# Design review: an antibody Fv against an EexN family lipoprotein

Target, an EexN family lipoprotein from Enterobacteriaceae: MKSLKYILMGITVLTAAACNAEPEVKTAEWYMQHHDEVLAKYKECKAAQDNSYGGTGYSDDCKNVLKASNQIKDPDFIKALNKVRLEYAKEILNK

Starting antibody Fv: VH: EVQLVESGGGLVKPGGSLKLSCAASGFTFSSYPMSWVRQSPEKRLEWVAEVSPDGSSTYYPDTLTGRFTISRDNAKNTLYLEMTSLRSEDTAMYYCASVLRGNTYWGQGTLVTVSA VL: DIVMTQSPSSLAVSVGEKVTMSCRSSQSLLDPNNGLYSLAWFQQKPGQSPKMLIYWAKYRNSGVPDRFTGSGSGTDFTLTISSVQAEDLAVYYCKQSLDNATFGGGTKLEIK

The predicted pose of the binder on its target:
């Protein structure tokens, strides 16, 4: 009874904390350390930038993603990013 | 079919105020940022303001004063531009504008004339 | 702000002639995120709102005739109409959207 109660309390605390956590603010510095997140979000963020008539009307999260994409110097990342950039360019040119 | 229809322009005295509207249809309005662009009598084009898709962030060129406020009502598919302390140099055709998947759309414009 | 300078301010040509007009920016329009130039060309016919002809400096928008060609790089860009038609009577504007979009002053094309 007491051990199951503690397990349930631990699970409830974990799930309650996860459910009630404020959205994490991801900085450009955070993205510099999370290359896979930059690659995963690149196309979405580049599209949001390109849909901005003034060139600045997209989310701060995407501004941080695109800033990091230009600052990461890891050669494997750059190779992967250039592939994603080429894919995106083909998509908008074939619209 | 994408349509942008501006309204609310007119004749106003210097120092006055005016609120422009743009009715949008033919696309998912709340998914895209929206802008205002104006054209002077001399035919010069100037981007004036932009608002993020959810309306939470607004953007203005460095050269404009804080006299203009862009906003949107996504439930009504309507974009707004509130202009205060109007000056003669604000006389222009005001266009609602957007970029949708690489295509640029403009309304027909609404004329604002600021004259004593 | 990025200053956009167009030349000439106006020109008049006969149907069938080749037209070239220039747009120069005060700084490079290279978008580092895709390696393309953030430069568009717009056509505004009398009594109408502007319409995009060219995007990313050189790509024709859907429905734009082949006679319209965009070119250039860095800070220097050109719109060419290879054989002008009567319906090309318009003012042509370049626009950058790299940072806080700005327009050139326009080139008015008249038909003799």
């Amino acid at each position: 009874m007491k051990s199951l109660k503690y397990i349930l309390m631990g699970i409830t605390v974990l799930t309650a904390a996860a459910c009630n956590a404020e959205p994490e603010v991801k900085t450009a510095e955070w993205y510099m350390q999370h290359h896979d997140e930059v690659l995963a979000k690149y196309k979405e963020c580049k599209a949001a930038q390109d849909n901005s008539y003034g060139g600045t009307g997209y989310s701060d999260d995407c501004k941080n993603v695109l800033k990091a994409s230009n600052q990461i110097k890891d050669p494997d990342f750059i190779k992967a990013l250039n592939k994603v950039r080429l894919e995106y360019a083909k998509e908008i040119l074939n619209k | 079919e994408v349509q942008l229809v501006e309204s609310g322009g007119g004749l106003v005295k210097p120092g006055g105020s005016l609120k422009l509207s743009c009715a949008a249809s033919g696309f998912t309005f709340s998914s895209y940022p929206m802008s205002w662009v104006r054209q002077s009598p001399e035919k010069r084009l100037e981007w004036v303001a932009e608002v993020s898709p959810d309306g939470s962030s607004t953007y203005y060129p460095d050269t404009l004063t804080g006299r203009f406020t862009i906003s949107r009502d996504n439930a009504k598919n309507t974009l707004y531009l509130e202009m205060t302390s109007l000056r003669s140099e604000d006389t222009a055709m005001y266009y609602c504008a957007s970029v949708l998947r690489g295509n640029t759309y403009w309304g027909q414009g609404t004329l604002v004339t600021v004259s004593a | 702000d990025i200053v956009m300078t167009q030349s000439p301010s106006s020109l008049a040509v006969s149907v069938g002639e080749k037209v070239t007009m220039s747009c120069r920016s005060s700084q490079s329009l290279l978008d580092p995120n895709n390696g393309l130039y953030s430069l568009a060309w717009f056509q505004q016919k009398p009594g109408q709102s502007p319409k995009m002809l060219i995007y990313w400096a050189k790509y024709r928008n859907s429905g734009v005739p082949d006679r319209f060609t965009g070119s250039g790089s860095g800070t220097d860009f050109t719109l060419t109409i290879s054989s002008v038609q009567a319906e090309d009577l318009a003012v042509y504007y370049c626009k950058q959207s790299l940072d806080n979009a700005t327009f050139g002053g326009g080139t008015k094309l008249e038909i003799k």

Residues are numbered sequentially along each chain, and binder residues are marked heavy or light. All structures and outcomes here are computed predictions that have not been checked by experiment.

The site is a target loop, Ser52 to Tyr58, and the helices around it. Target Tyr53 sits between the two variable domains, among heavy Ser35, Val37, Trp47 and Trp106 and light Lys95 and Phe103. Light CDR-L1 meets the helical surface around target Lys46 and Asn70, while CDR-L2 and CDR-H3 reach the target's C-terminal Lys95.

## The target loop and its flanks

The first mutant carries heavy Arg101His in CDR-H3, where the arginine's backbone hydrogen-bonds to target Asn51. On this prediction, the substitution would leave binding about the same. Histidine only grazes target Asn51 and Lys95, and probably neither side chain contributes much. The starting design remains the current lead.

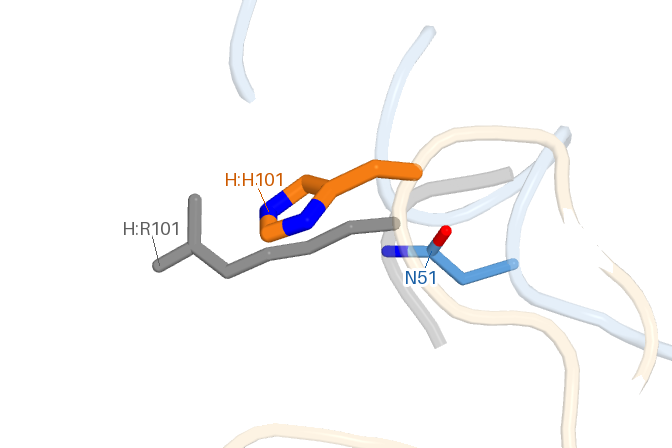
Heavy Arg101His beside target Asn51, with the old side chain gray, the new one orange and the target blue. In every panel, a dashed line is a polar contact in that particular model; the text follows the consensus of the predictions, so the two can differ.

Heavy Ser35Gly + light Asn61Ser changes a serine lying against target Tyr53 and an asparagine hydrogen-bonded to target Lys95. Built from the current lead, this mutant is predicted to be the weaker binder. It has no reliable modelled placement, so its contacts are unknown. Glycine may loosen the tyrosine's pocket, or the shorter serine may fall short of the lysine.

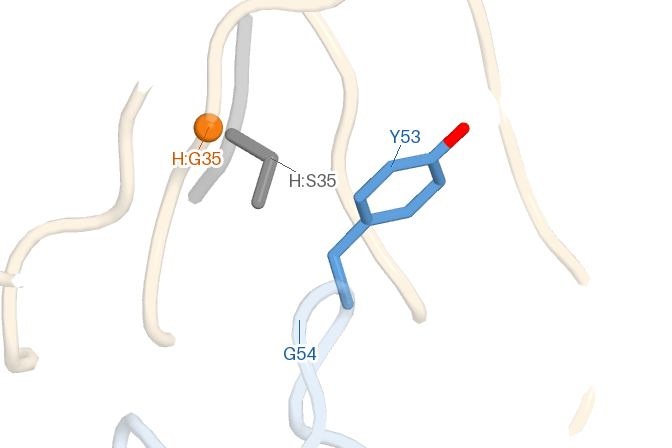
Heavy Ser35Gly with target Tyr53 and Gly54.

Heavy Glu50Arg replaces a CDR-H2 glutamate that hydrogen-bonds to target Ser52 and to the backbone of Tyr53, Gly54 and Gly57. The substitution weakens predicted binding, and the bound arrangement is uncertain. A carboxylate can accept hydrogen bonds from several backbone amides at once, a role that the longer, positively charged arginine probably cannot fill.

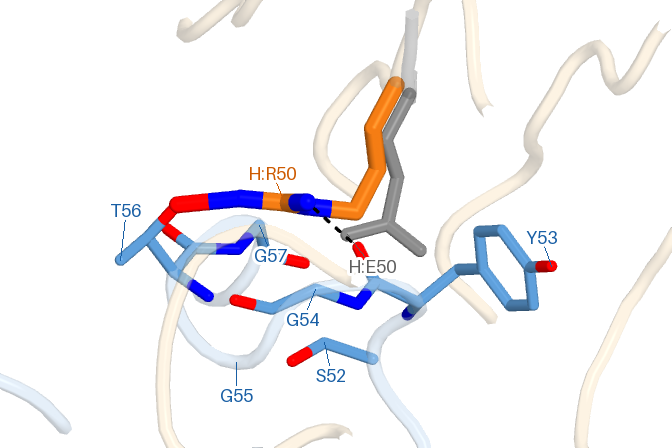
Heavy Glu50Arg beside the target loop from Ser52 to Gly57.

Next comes heavy Tyr32Gly + light Asp31Ser. The tyrosine rests against target Asn51, and the aspartate forms a salt bridge with target Lys46. For this pair, computed binding worsens. No dependable structure emerges, and the cost could lie in lost packing, lost charge pairing or both.

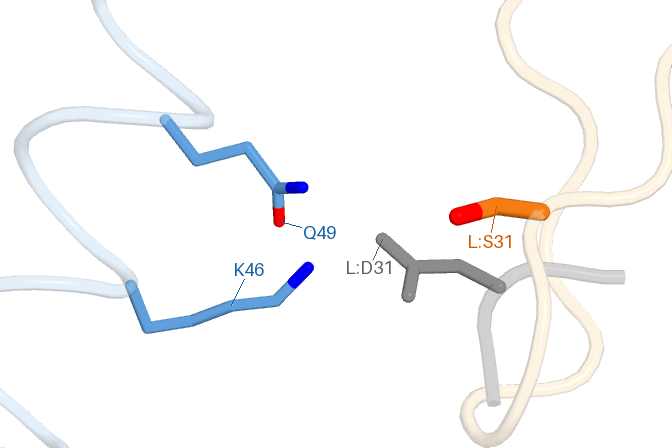
Light Asp31Ser with target Lys46 and Gln49.

Light Ser97Ala alters a CDR-L3 residue that only brushes target Tyr53, Gly54 and Gly55. Bearing this substitution, the Fv is expected to bind more strongly, and it becomes the current lead. Alanine makes the same faint contacts, so they do not explain the gain. Losing the hydroxyl may suit the local packing or shape of CDR-L3.

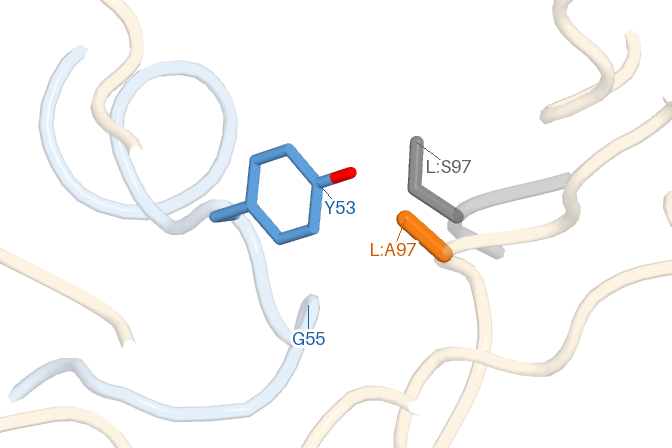
Light Ser97Ala near target Tyr53 and Gly55.

Heavy Tyr59Asn + light Tyr59Val replaces two aromatic rings, the heavy one lying against target Thr56 and Gly57 and the light one against target Leu93. In the model, the pair would make binding much weaker. The complex cannot be placed with confidence. Smaller side chains plausibly cover these surfaces less well, though the two effects cannot be separated.

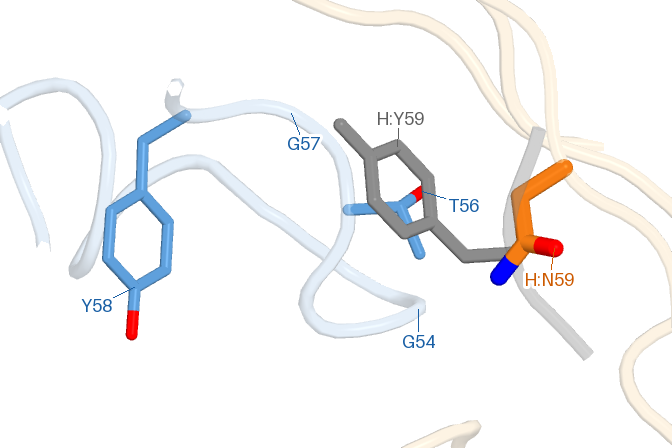
Heavy Tyr59Asn with target Gly54, Thr56, Gly57 and Tyr58.

Heavy Pro33Met changes a CDR-H1 proline in contact with target Asn51. This mutant is a weaker predicted binder than the current lead, and its geometry is unresolved. The compact, rigid proline may shape the loop in a way that a long, flexible methionine cannot.

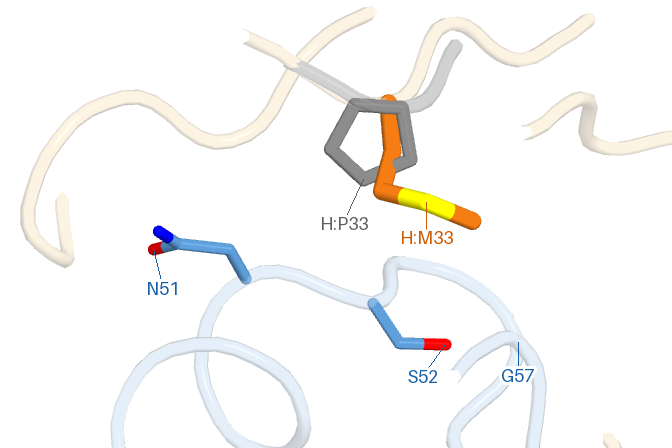
Heavy Pro33Met near target Asn51, Ser52 and Gly57.

## Light CDR-L3 and CDR-L2

In light Asp99Tyr + Ala101Leu, the original aspartate skims target Gly54 and Thr56, while the alanine fits against Gly54 and shares a backbone hydrogen bond with it. The pair greatly weakens modelled binding and leaves no trustworthy view of the interface. Target Gly54 lets the two backbones approach closely, and added bulk may force them apart.

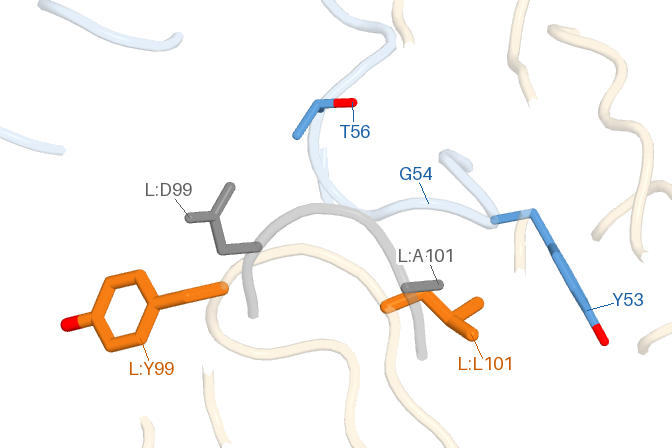
Light Asp99Tyr + Ala101Leu with target Tyr53, Gly54 and Thr56.

Heavy Ser35Gly + light Asn100Ile changes the serine beside target Tyr53 and an asparagine that hydrogen-bonds to target Thr56 and, backbone to backbone, to Gly54. Here predicted binding worsens sharply, and the new contacts cannot be read reliably. Isoleucine has no polar side chain to offer the threonine, but the glycine may also contribute to the loss.

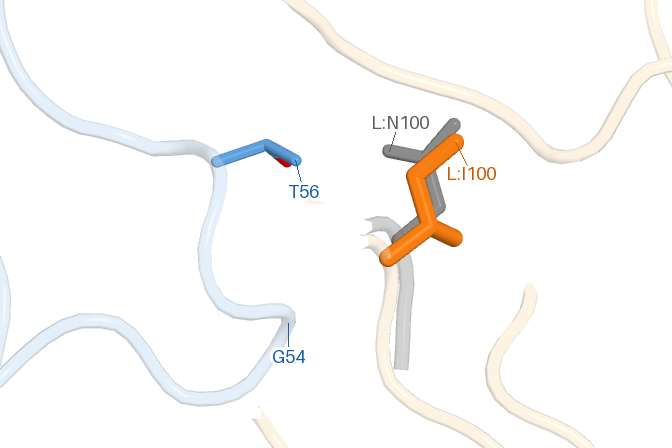
Light Asn100Ile beside target Gly54 and Thr56.

Light Trp56Phe shrinks a CDR-L2 ring in marginal contact with target Lys46, Asp50 and Ile92. With this substitution, the Fv is predicted to bind less strongly, and its position on the target is uncertain. Such slight contacts hardly explain the result, although tryptophan may help support the neighbouring binder loops.

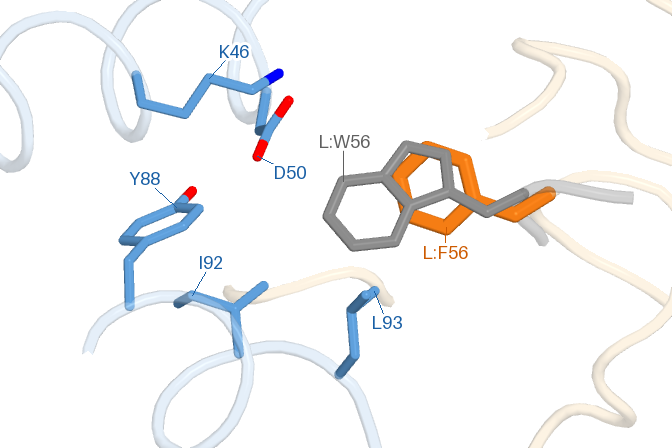
Light Trp56Phe among target Lys46, Asp50, Tyr88, Ile92 and Leu93.

## Heavy CDR-H3 and the edges of the target loop

Heavy Gly102Leu + Thr104Val replaces a glycine that just reaches target Lys95 and a threonine lying against target Tyr53. On this prediction, the pair would make binding stronger, and both substitutions join light Ser97Ala in the current lead. Leucine now contacts target Ile92 and Lys95, and valine keeps the tyrosine contact. Light Asn33 also trades a hydrogen bond with target Ser69 for one with Gln49. Added nonpolar packing is a likely benefit, but neither substitution is tested alone.

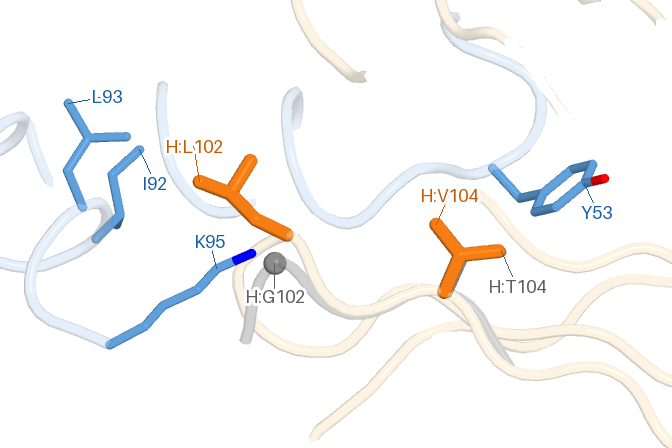
Heavy Gly102Leu + Thr104Val with target Tyr53, Ile92, Leu93 and Lys95.

Heavy Tyr59Phe + light Ala101Tyr removes the hydroxyl from the ring against target Gly57 and enlarges the alanine whose backbone pairs with target Gly54. Compared with the current lead, this mutant is by far the weaker predicted binder, with no well-defined complex. Crowding at target Gly54 would fit both this result and the one involving light Ala101Leu, though each mutant carries a second change.

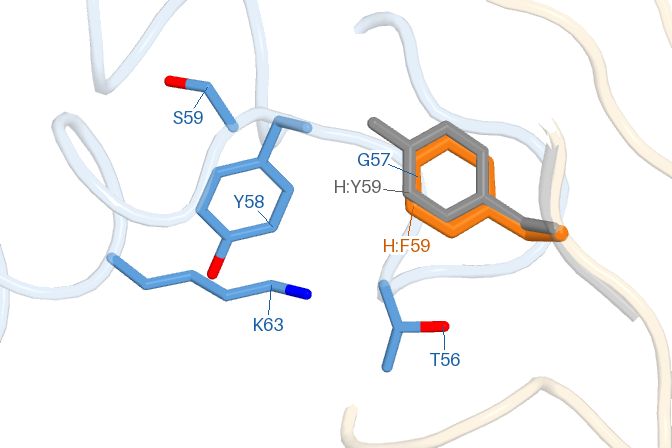
Heavy Tyr59Phe, laid onto the earlier design's pose, near target Thr56, Gly57, Tyr58, Ser59 and Lys63.

Heavy Arg101Leu returns to the arginine whose backbone bonds to target Asn51. The substitution weakens computed binding. Leucine retains that bond but finds no new packing, and light Asn33 loses its hydrogen bond to target Gln49. In this setting, the nonpolar side chain seems to lack a surface to settle on.

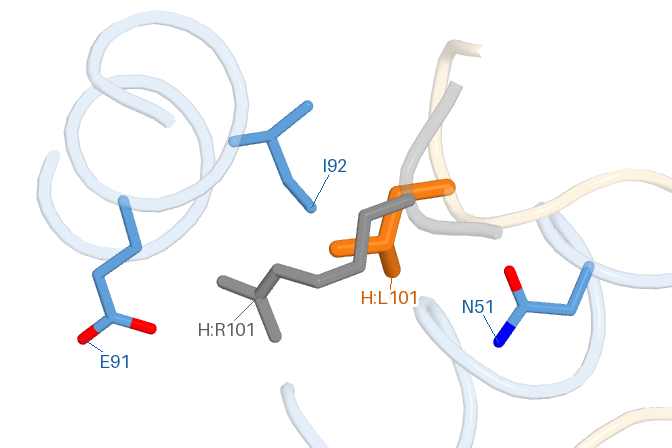
Heavy Arg101Leu with target Asn51, Glu91 and Ile92.

Heavy Leu100Gln + Arg101Leu combines the same arginine replacement with a change to its neighbour, a leucine in glancing contact with target Asn51. For this combination, predicted binding improves greatly, and the mutant becomes the current lead.

Heavy Gln100 itself hardly meets the target, but heavy Leu101 now nestles against target Ala47 and Ile92 while keeping its backbone bond. Heavy Leu102 shifts from target Ile92 to Asp50, heavy Asn103 gains a hydrogen bond to target Lys95, and heavy Val104 leaves target Tyr53. Light Asp31 gains a hydrogen bond to target Gln49 and no longer sits close to the like charge of Asp50. Since only the glutamine distinguishes this mutant from the previous one, it probably lets CDR-H3 rearrange so that the new leucine can pack.

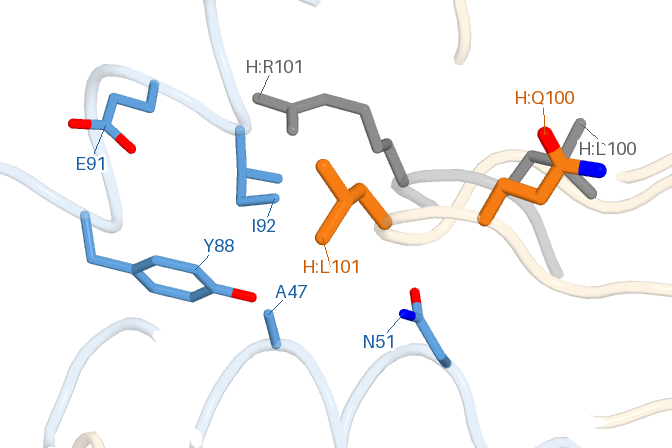
Heavy Leu100Gln + Arg101Leu with target Ala47, Asn51, Tyr88, Glu91 and Ile92.

## Light CDR-L3 along the target backbone

Light Lys95Asp + Leu98Ser replaces a lysine that lies against target Tyr53 and hydrogen-bonds to its backbone, and a leucine that grazes target Gly55 and Thr56. Bearing these substitutions, the Fv is expected to bind far less strongly. Aspartate still contacts and hydrogen-bonds to the tyrosine, but the bond to its backbone is gone, and serine makes no consistent contact. Amid other shifts, heavy Glu50 and Val104 gain packing against target Tyr53, heavy Ala97 loses it, and heavy Asn103 releases target Lys95. The new contacts apparently fail to make up for those lost.

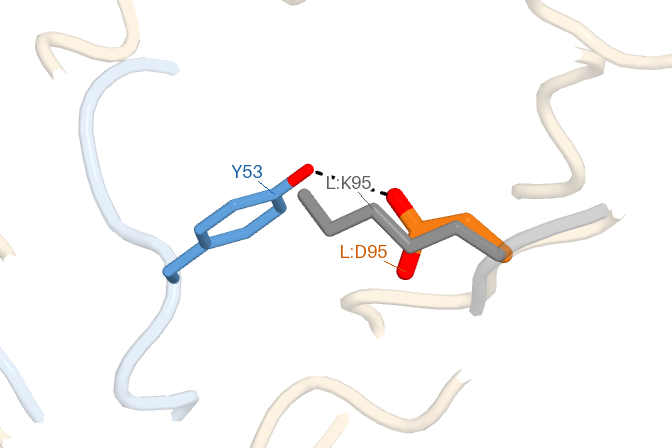
Light Lys95Asp beside target Tyr53.

Light Leu98Lys + Asn100Arg puts positive charges in place of that same leucine and the asparagine bonded to target Gly54 and Thr56. As modelled, the pair would make binding much weaker. Lysine only brushes target Gly55, and arginine keeps the backbone bond to Gly54 but loses the bond to Thr56. Light Asp31 and Asn33 both lose their bonds to target Gln49, although other contacts form, including heavy Leu102 with target Ile92. The long, charged side chains may alter how the Fv sits.

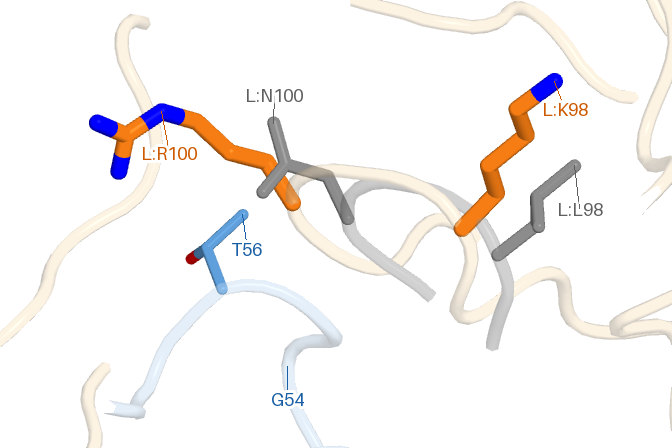
Light Leu98Lys + Asn100Arg near target Gly54 and Thr56.

## The whole interface

The best design overall carries light Ser97Ala and heavy Leu100Gln + Arg101Leu + Gly102Leu + Thr104Val. It is predicted to bind far more strongly than the start, with a confidently modelled interface.

Final sequence: VH: EVQLVESGGGLVKPGGSLKLSCAASGFTFSSYPMSWVRQSPEKRLEWVAEVSPDGSSTYYPDTLTGRFTISRDNAKNTLYLEMTSLRSEDTAMYYCASVQLLNVYWGQGTLVTVSA VL: DIVMTQSPSSLAVSVGEKVTMSCRSSQSLLDPNNGLYSLAWFQQKPGQSPKMLIYWAKYRNSGVPDRFTGSGSGTDFTLTISSVQAEDLAVYYCKQALDNATFGGGTKLEIK

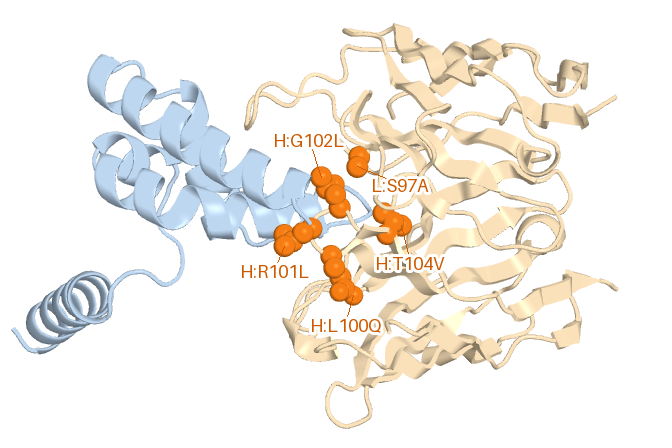
The final complex, with the target pale blue, the binder pale orange and the side chains that differ from the start as orange spheres.

The predictions favor a binder that encloses target Tyr53 in a largely aromatic, nonpolar pocket and holds the surrounding backbone with an acid at heavy 50 and a lysine at light 95. Beside target Gly54, they favor small residues at light 97 and 101 and asparagine at light 100. On the flanks, they support keeping heavy Tyr32, Pro33 and Tyr59 and light Asp31, Trp56, Tyr59 and Asn61. Many of these preferences rest on paired substitutions and are therefore tentative.

The largest predicted gain lies in CDR-H3, where leucines at heavy 101 and 102 reach the target helices, and Leu101 helps only when accompanied by heavy Gln100. The changes to avoid, on these predictions, are charge reversals along the target loop, bulky or positively charged additions to CDR-L3, and smaller replacements for the flanking aromatic rings.